The target is translation initiation factor IF-3 from a Lentisphaeria bacterium, or possibly one domain of it. The binding site is mostly helical, with neighbouring loops and a little strand, and it mixes charged, polar and hydrophobic side chains.

Target sequence: MPRLVTKEDAHSGKSVRLVCEDGEQIILEVPEALRRAKDAGLDLVVVAENADIPVCKLMNFGKFQYQRKRQLRDQKKKQHVHRNKEIKFHANIDPHDYDFKVGHIRAFLEKGHRVKVSLFFRGREMARRDRGMELMQNVVDDLNTLATVENEPRMVGKNVSMLLAPNKT

The binder is a nanobody, with this starting sequence: QVQLAESGGGLVQPGGSLRLSCSASGGIFSRYHMGWYRQAPGKQRELVASILSGSIGITNYADSVKGRFTISRDNVEKRVYLEMNNLKPEDTAVYYCNAYRKGVDYWGQGTQVTVSS

Folding the sequences together gives this model.
Amino acid sequence: MPRLVTKEDAHSGKSVRLVCEDGEQIILEVPEALRRAKDAGLDLVVVAENADIPVCKLMNFGKFQYQRKRQLRDQKKKQHVHRNKEIKFHANIDPHDYDFKVGHIRAFLEKGHRVKVSLFFRGREMARRDRGMELMQNVVDDLNTLATVENEPRMVGKNVSMLLAPNKT
Amino acid sequence: QVQLAESGGGLVQPGGSLRLSCSASGGIFSRYHMGWYRQAPGKQRELVASILSGSIGITNYADSVKGRFTISRDNVEKRVYLEMNNLKPEDTAVYYCNAYRKGVDYWGQGTQVTVSS
């Protein structure tokens, strides 16, 4: 992991391998490398430590850290968006809507997506929670050749949700 | 579309036993959640027992019948049963077989159960 050169590094008597922007490498002592960084208005950054001689570059370290943090956030967001799809059912769904939504779940599973299946109740429909669980079991049964239940159906507030994962084969 | 027919109702003394049977035709029986409901005169239809589709066949019972009634299903013969033991006058009602799938309920014609001395 890249880090700034420390005072301990400077007092160690060690040399560093400075990699220049043109690709040339020069071996010099830490104080001289620090002087070059200061003259260029940049930081002396250790980019590899597990060699005989540490490898360093001149760069703006604050800018590098900001760009790296931003890049990691962007990768994490893209990864989350591509991993799970969500399909929502109303507890009083009719058969046409049921078939339509199961068709979408099937398509997502065939493409390798995990699918969060959520079911919601309106107001007094909570008296028929058994019907909601039964509907979720219908979905599981209809998709049993394509999916496994990764997270079992669970009631949270007025919602029931489960997670279906695609079968590998 | 599934069609349901109940049988096994009748008159029985308090403390007696009856076995209700429901035969199903049409559709794929093993995919339906099955149940028994009852309706006494002047009252709303209420769930008595249910048994889910699937290999485990999870059951549910009304509190008033727990320990006295047992629901079961036979997917080969396409039948659902309700064993009713220790019957009480309050169990008097028309009993209906129910099948549920994809938001749709299907009902039989009902069979009368009367518990009286």

Residues are numbered sequentially along each chain, not by an antibody scheme. All structures and binding effects here are model predictions, so experiments might show something different. Each step mutates the working design, meaning the best one so far.

## Step 1: Proline and phenylalanine in CDR2

What does L52P/I56F do to the starting design?

Result: Predicted affinity increases greatly, and this becomes the working design. Binder I56 has no stable contact, whereas F56 lies against target M136, Q137, V140, V149, E152 and P153, a partly hydrophobic patch that plausibly suits an aromatic ring. P52 gives up the contact of L52 with target E134, while binder R31 gains a salt bridge to target D142. This step alone cannot divide the credit between the mutations.

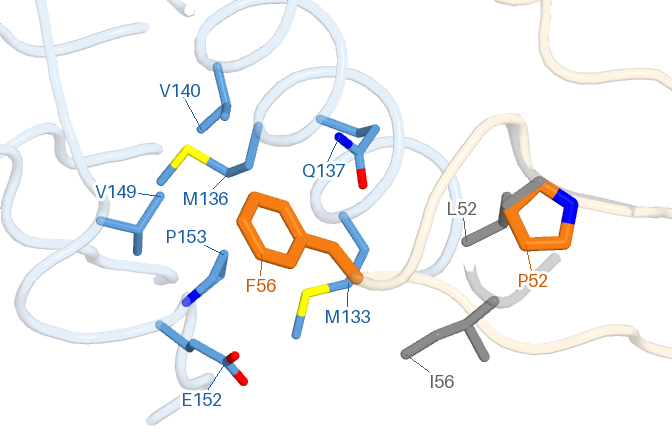
L52P/I56F near target Q137, V140, V149 and P153, with the old binder laid onto the new pose, old side chains gray, new ones orange and target residues blue. These views use one predicted model apiece and draw its polar contacts as dashes; some don't hold up in repeat predictions, and the text doesn't count them.

## Step 2: Charge reversal in CDR3

How does K102D affect binding?

Result: The variant is predicted to bind much more weakly and is set aside. Binder K102 forms a salt bridge with target D99. Aspartate still contacts target Y98 and N138, but loses that bridge and brings a negative charge close to target D142. Repulsion in this acidic neighbourhood is a likely cause.

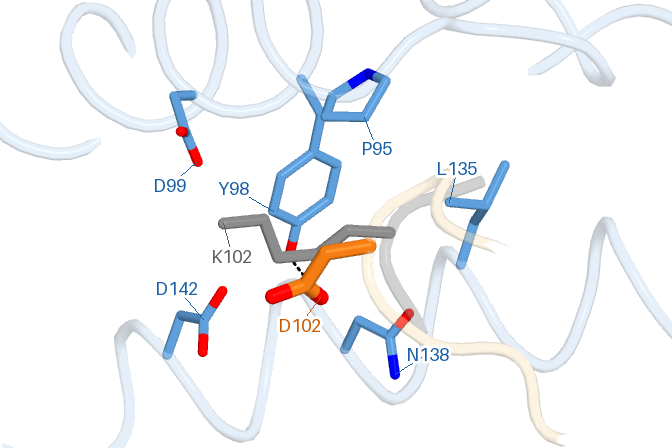
K102D among target Y98, D99, N138 and D142.

## Step 3: Positions 33 and 102

Does H33Q/K102F raise or lower predicted affinity?

Result: Predicted affinity decreases, so the working design stands. In CDR1, Q33 hydrogen-bonds to target D130, replacing the histidine's bonds to target E134 and N138. Binder F102 rests against target P95, Y98, L135 and N138, but cannot pair with target D99. The added packing may not repay the lost polar contacts, though either mutation could be responsible.

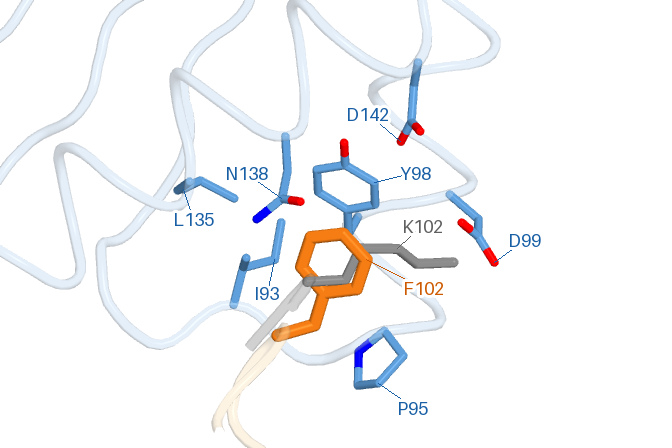
K102F beside target P95, Y98, L135 and N138.

## Step 4: Serine at position 56

What happens with F56S alone?

Result: It is predicted to weaken binding sharply, and F56 stays. The small, polar serine only grazes target Q137, leaving the patch around target V140, V149 and P153 uncovered. Since binder P52 is still present, this suggests that the ring matters greatly to the gain in step 1.

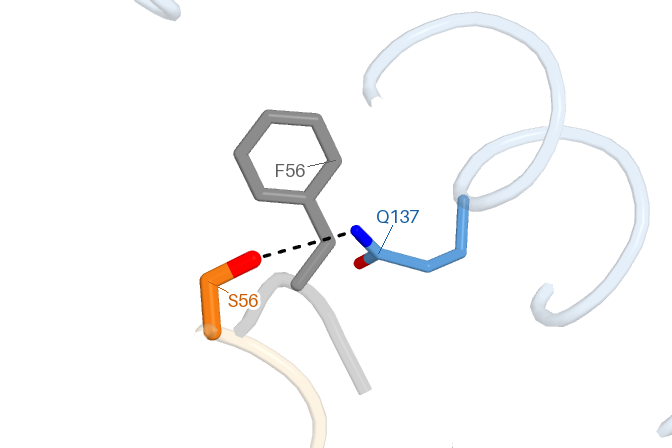
F56S near target Q137, with the old binder laid onto the new pose.

## Step 5: Arginine at position 104

How does V104R, in CDR3, compare with the working design?

Result: It is superior by the score and is carried forward. Valine and arginine both lean on target P95, and no new salt bridge appears. Binder R31 even loses a backbone hydrogen bond to target N138, so the contacts do not explain the gain.

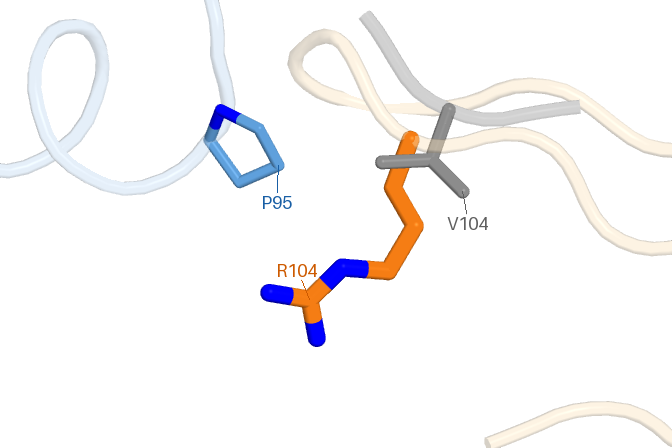
V104R next to target P95.

## Step 6: Positions 54 and 100

What follows from G54Y/Y100K?

Result: The variant is far inferior by the score and is dropped. In the working design, G54 in CDR2 only brushes target Q137, while Y100 in CDR3 sits against target R131, E134 and L135. The variant cannot be placed reliably on the target, so its contacts are unknown. Added bulk at 54 and loss of the ring at 100 are both possible causes.

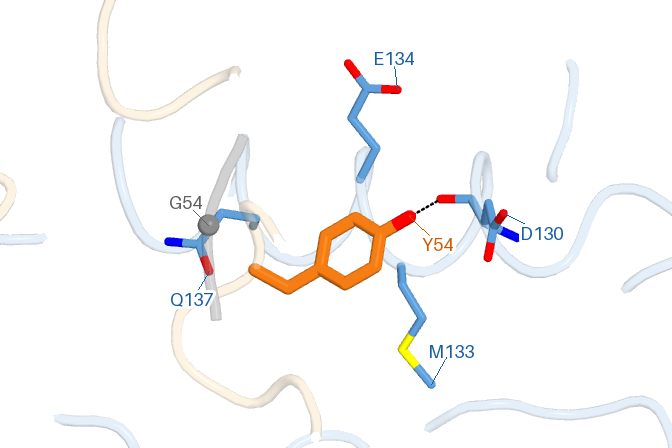
G54Y with target D130, M133, E134 and Q137.

## Step 7: Positions 53 and 100

Which way does S53A/Y100R move the prediction?

Result: Predicted affinity decreases steeply, and neither mutation is kept. Alanine loses the hydrogen bonds from binder S53, in CDR2, to target E134. Binder R100 gains a salt bridge to that glutamate but sits near the like charge of target R131. Binder Y37 and D105 both lose their bonds to R131, which suggests that one new charge pair can come at the cost of a wider network.

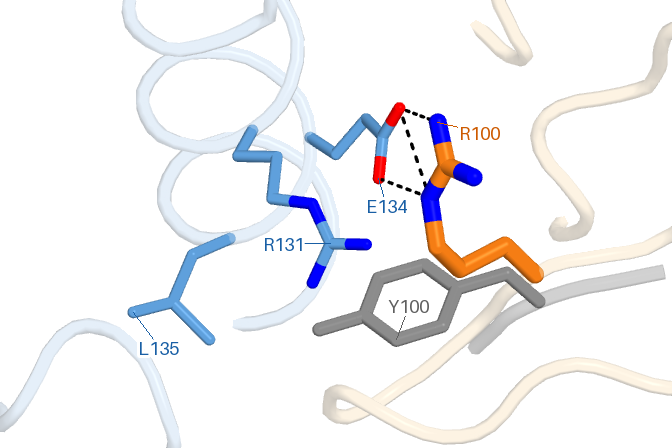
Y100R beside target R131, E134 and L135.

## Step 8: Two mutations in CDR1

What is the effect of I28D/H33N?

Result: This variant is predicted to bind more tightly and becomes the working design. Binder position 28 has no lasting target contact before or after. N33 stays against target E134 but lacks the hydrogen bond that H33 makes at this stage to target D130, which binder framework residue N60 now engages. The smaller side chain may let the interface settle differently, although neither mutation is tested alone.

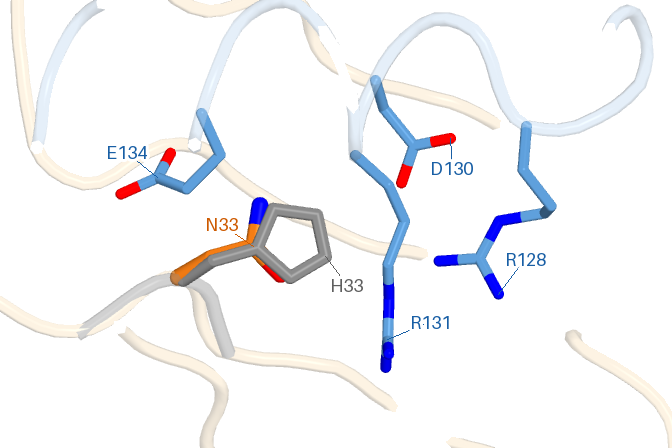
H33N near target R128, D130, R131 and E134.

## Step 9: Positions 54 and 105

How does the binder fare with G54L/D105N?

Result: The pair is predicted to weaken binding greatly and is discarded. In CDR3, N105 reduces the salt bridge with target R131 to a hydrogen bond. Binder L54 presses against target Q137, while neighbouring S55 loses its backbone hydrogen bond to that residue. The missing charge, a disturbed CDR2 loop or both could account for this.

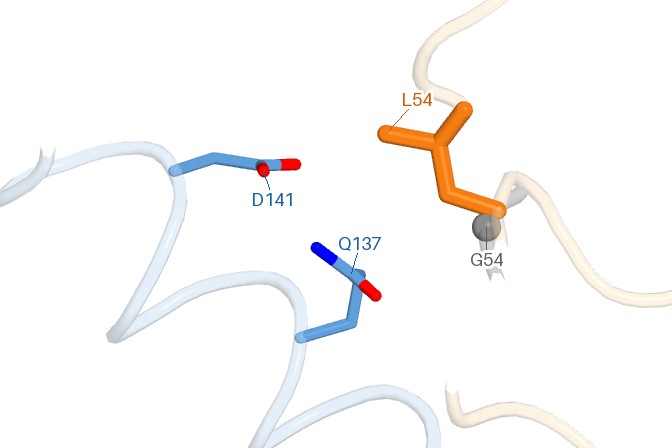
G54L beside target Q137 and D141.

## Step 10: Neighbours in CDR3

What does Y100F/R101S do to predicted affinity?

Result: Predicted affinity is about unchanged, and the working design stays. Binder F100 covers target R131, E134 and L135 just as tyrosine does, so the hydroxyl appears dispensable. S101 loses the salt bridge from R101 to target D142 and only skims target N138. That bridge seems to contribute little, unless the two mutations offset each other.

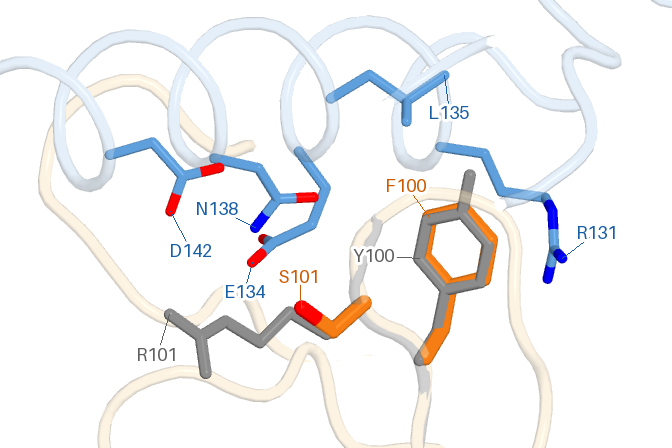
Y100F/R101S with target R131, E134, L135, N138 and D142.

## Step 11: Positions 54 and 101

How does G54D/R101T compare?

Result: By the score it is far inferior, so it is not retained. Binder G54 lies lightly against target Q137 and R101 pairs with target D142, but no dependable arrangement emerges for the variant. Because step 10 tolerates losing R101, suspicion falls on replacing the glycine, though threonine could also contribute.

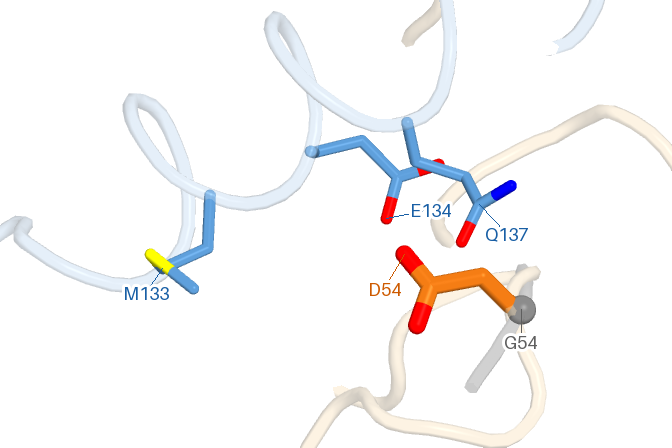
G54D near target M133, E134 and Q137, with the variant laid onto the earlier design's pose.

## Step 12: Positions 32 and 53

What comes of Y32L/S53R?

Result: The variant is predicted to bind far more weakly and is left behind. Y32 in CDR1 makes only glancing contact with target E134, whereas binder S53 hydrogen-bonds to it. The new complex is too uncertain to read contacts from. Replacing the small serine with a long arginine is one plausible cause.

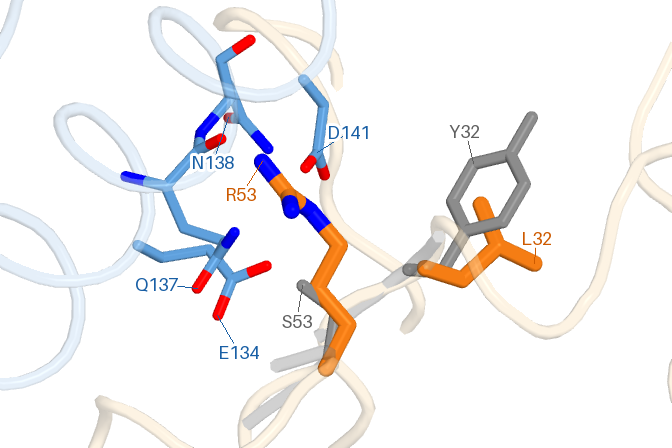
Y32L/S53R near target E134, Q137, N138 and D141, with the variant laid onto the earlier design's pose.

## Step 13: Asparagine at position 56

What changes with F56N?

Result: Predicted affinity decreases sharply, and phenylalanine remains. Asparagine holds none of the ring's contacts with target Q137, V140, V149, E152 and P153, and binder S55 loses its backbone bond to target Q137. As with serine, a smaller polar side chain seems unable to cover this patch.

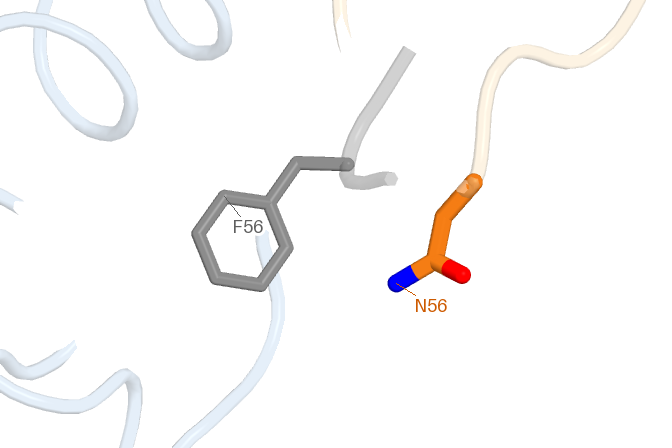
F56N, with the old binder laid onto the new pose.

## Step 14: Two glycines in CDR2

Is G54H/G57A predicted to strengthen or weaken binding?

Result: It is predicted to weaken binding, so both glycines stay. Each glycine has only slight target contact, whereas H54 meets target Q137 and hydrogen-bonds to target D141, and A57 touches target M133. However, binder S55 loses its bond to target Q137, and binder I58 comes away from target R129 and D130. The glycines may permit a loop shape that serves their neighbours.

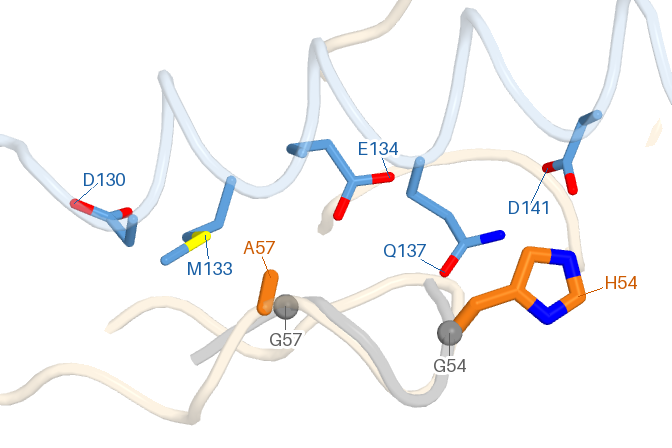
G54H/G57A with target D130, M133, Q137 and D141.

## Step 15: Positions 53 and 58

Where does S53R/I58M stand against the working design?

Result: It is far inferior by the score and is not adopted. Binder R53 trades the serine's bonds to target E134 for a hydrogen bond to target N138 and a salt bridge to target D141. M58 loses the isoleucine's hold on target R129, D130 and M133, and binder N60 also parts from D130. The new contacts apparently fail to cover these losses, though each mutation's share is unknown.

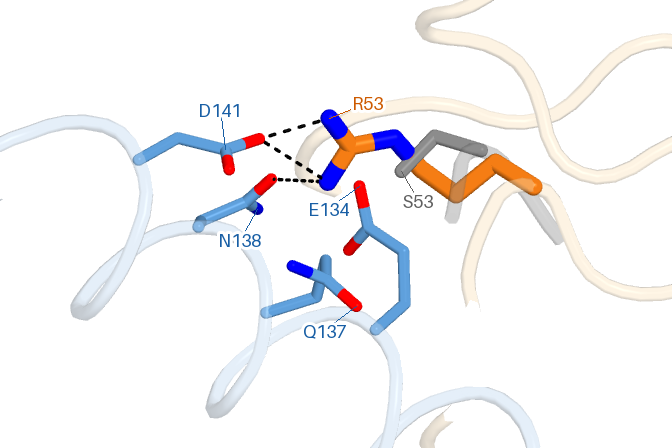
S53R among target E134, Q137, N138 and D141.

## What this target wants

The best design overall comes from step 8 and carries I28D/H33N/L52P/I56F/V104R. It is predicted to bind far more tightly than the start, with a confidently modelled interface.

Final sequence: QVQLAESGGGLVQPGGSLRLSCSASGGDFSRYNMGWYRQAPGKQRELVASIPSGSFGITNYADSVKGRFTISRDNVEKRVYLEMNNLKPEDTAVYYCNAYRKGRDYWGQGTQVTVSS

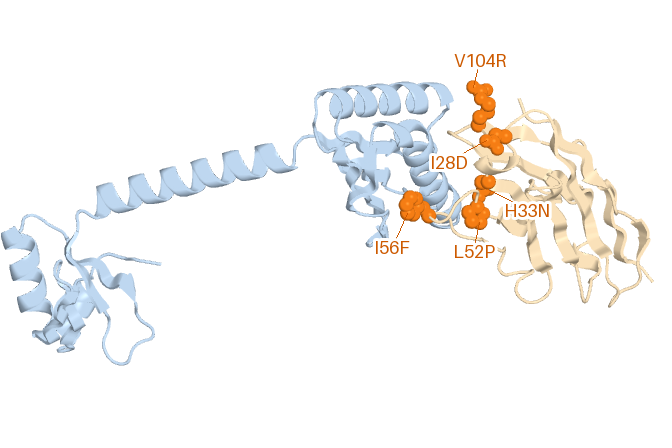
The whole final complex, with the target pale blue, the binder pale orange and side chains that differ from the start as orange spheres.

The predictions most clearly favor phenylalanine at binder position 56, spread over the target patch around V140, V149 and P153. They also favor lysine at 102, near the target's acidic D99 and D142, and arginine over valine at 104, for reasons the contacts leave open.

Paired mutations give less direct support for an aromatic ring at binder position 100, either tyrosine or phenylalanine, and for aspartate at 105 to pair with target R131. In CDR2, the predictions favor serine at 53 for hydrogen bonding to target E134, isoleucine at 58 for packing, and glycine at 54, since every variant replacing it is inferior by the score.

They disfavor small polar residues at binder position 56, an acid at 102, and variants with a positive charge at 100 or added bulk at 53 or 54. On this target, the predictions favor preserving the existing packing and hydrogen bonds over adding a salt bridge that displaces them.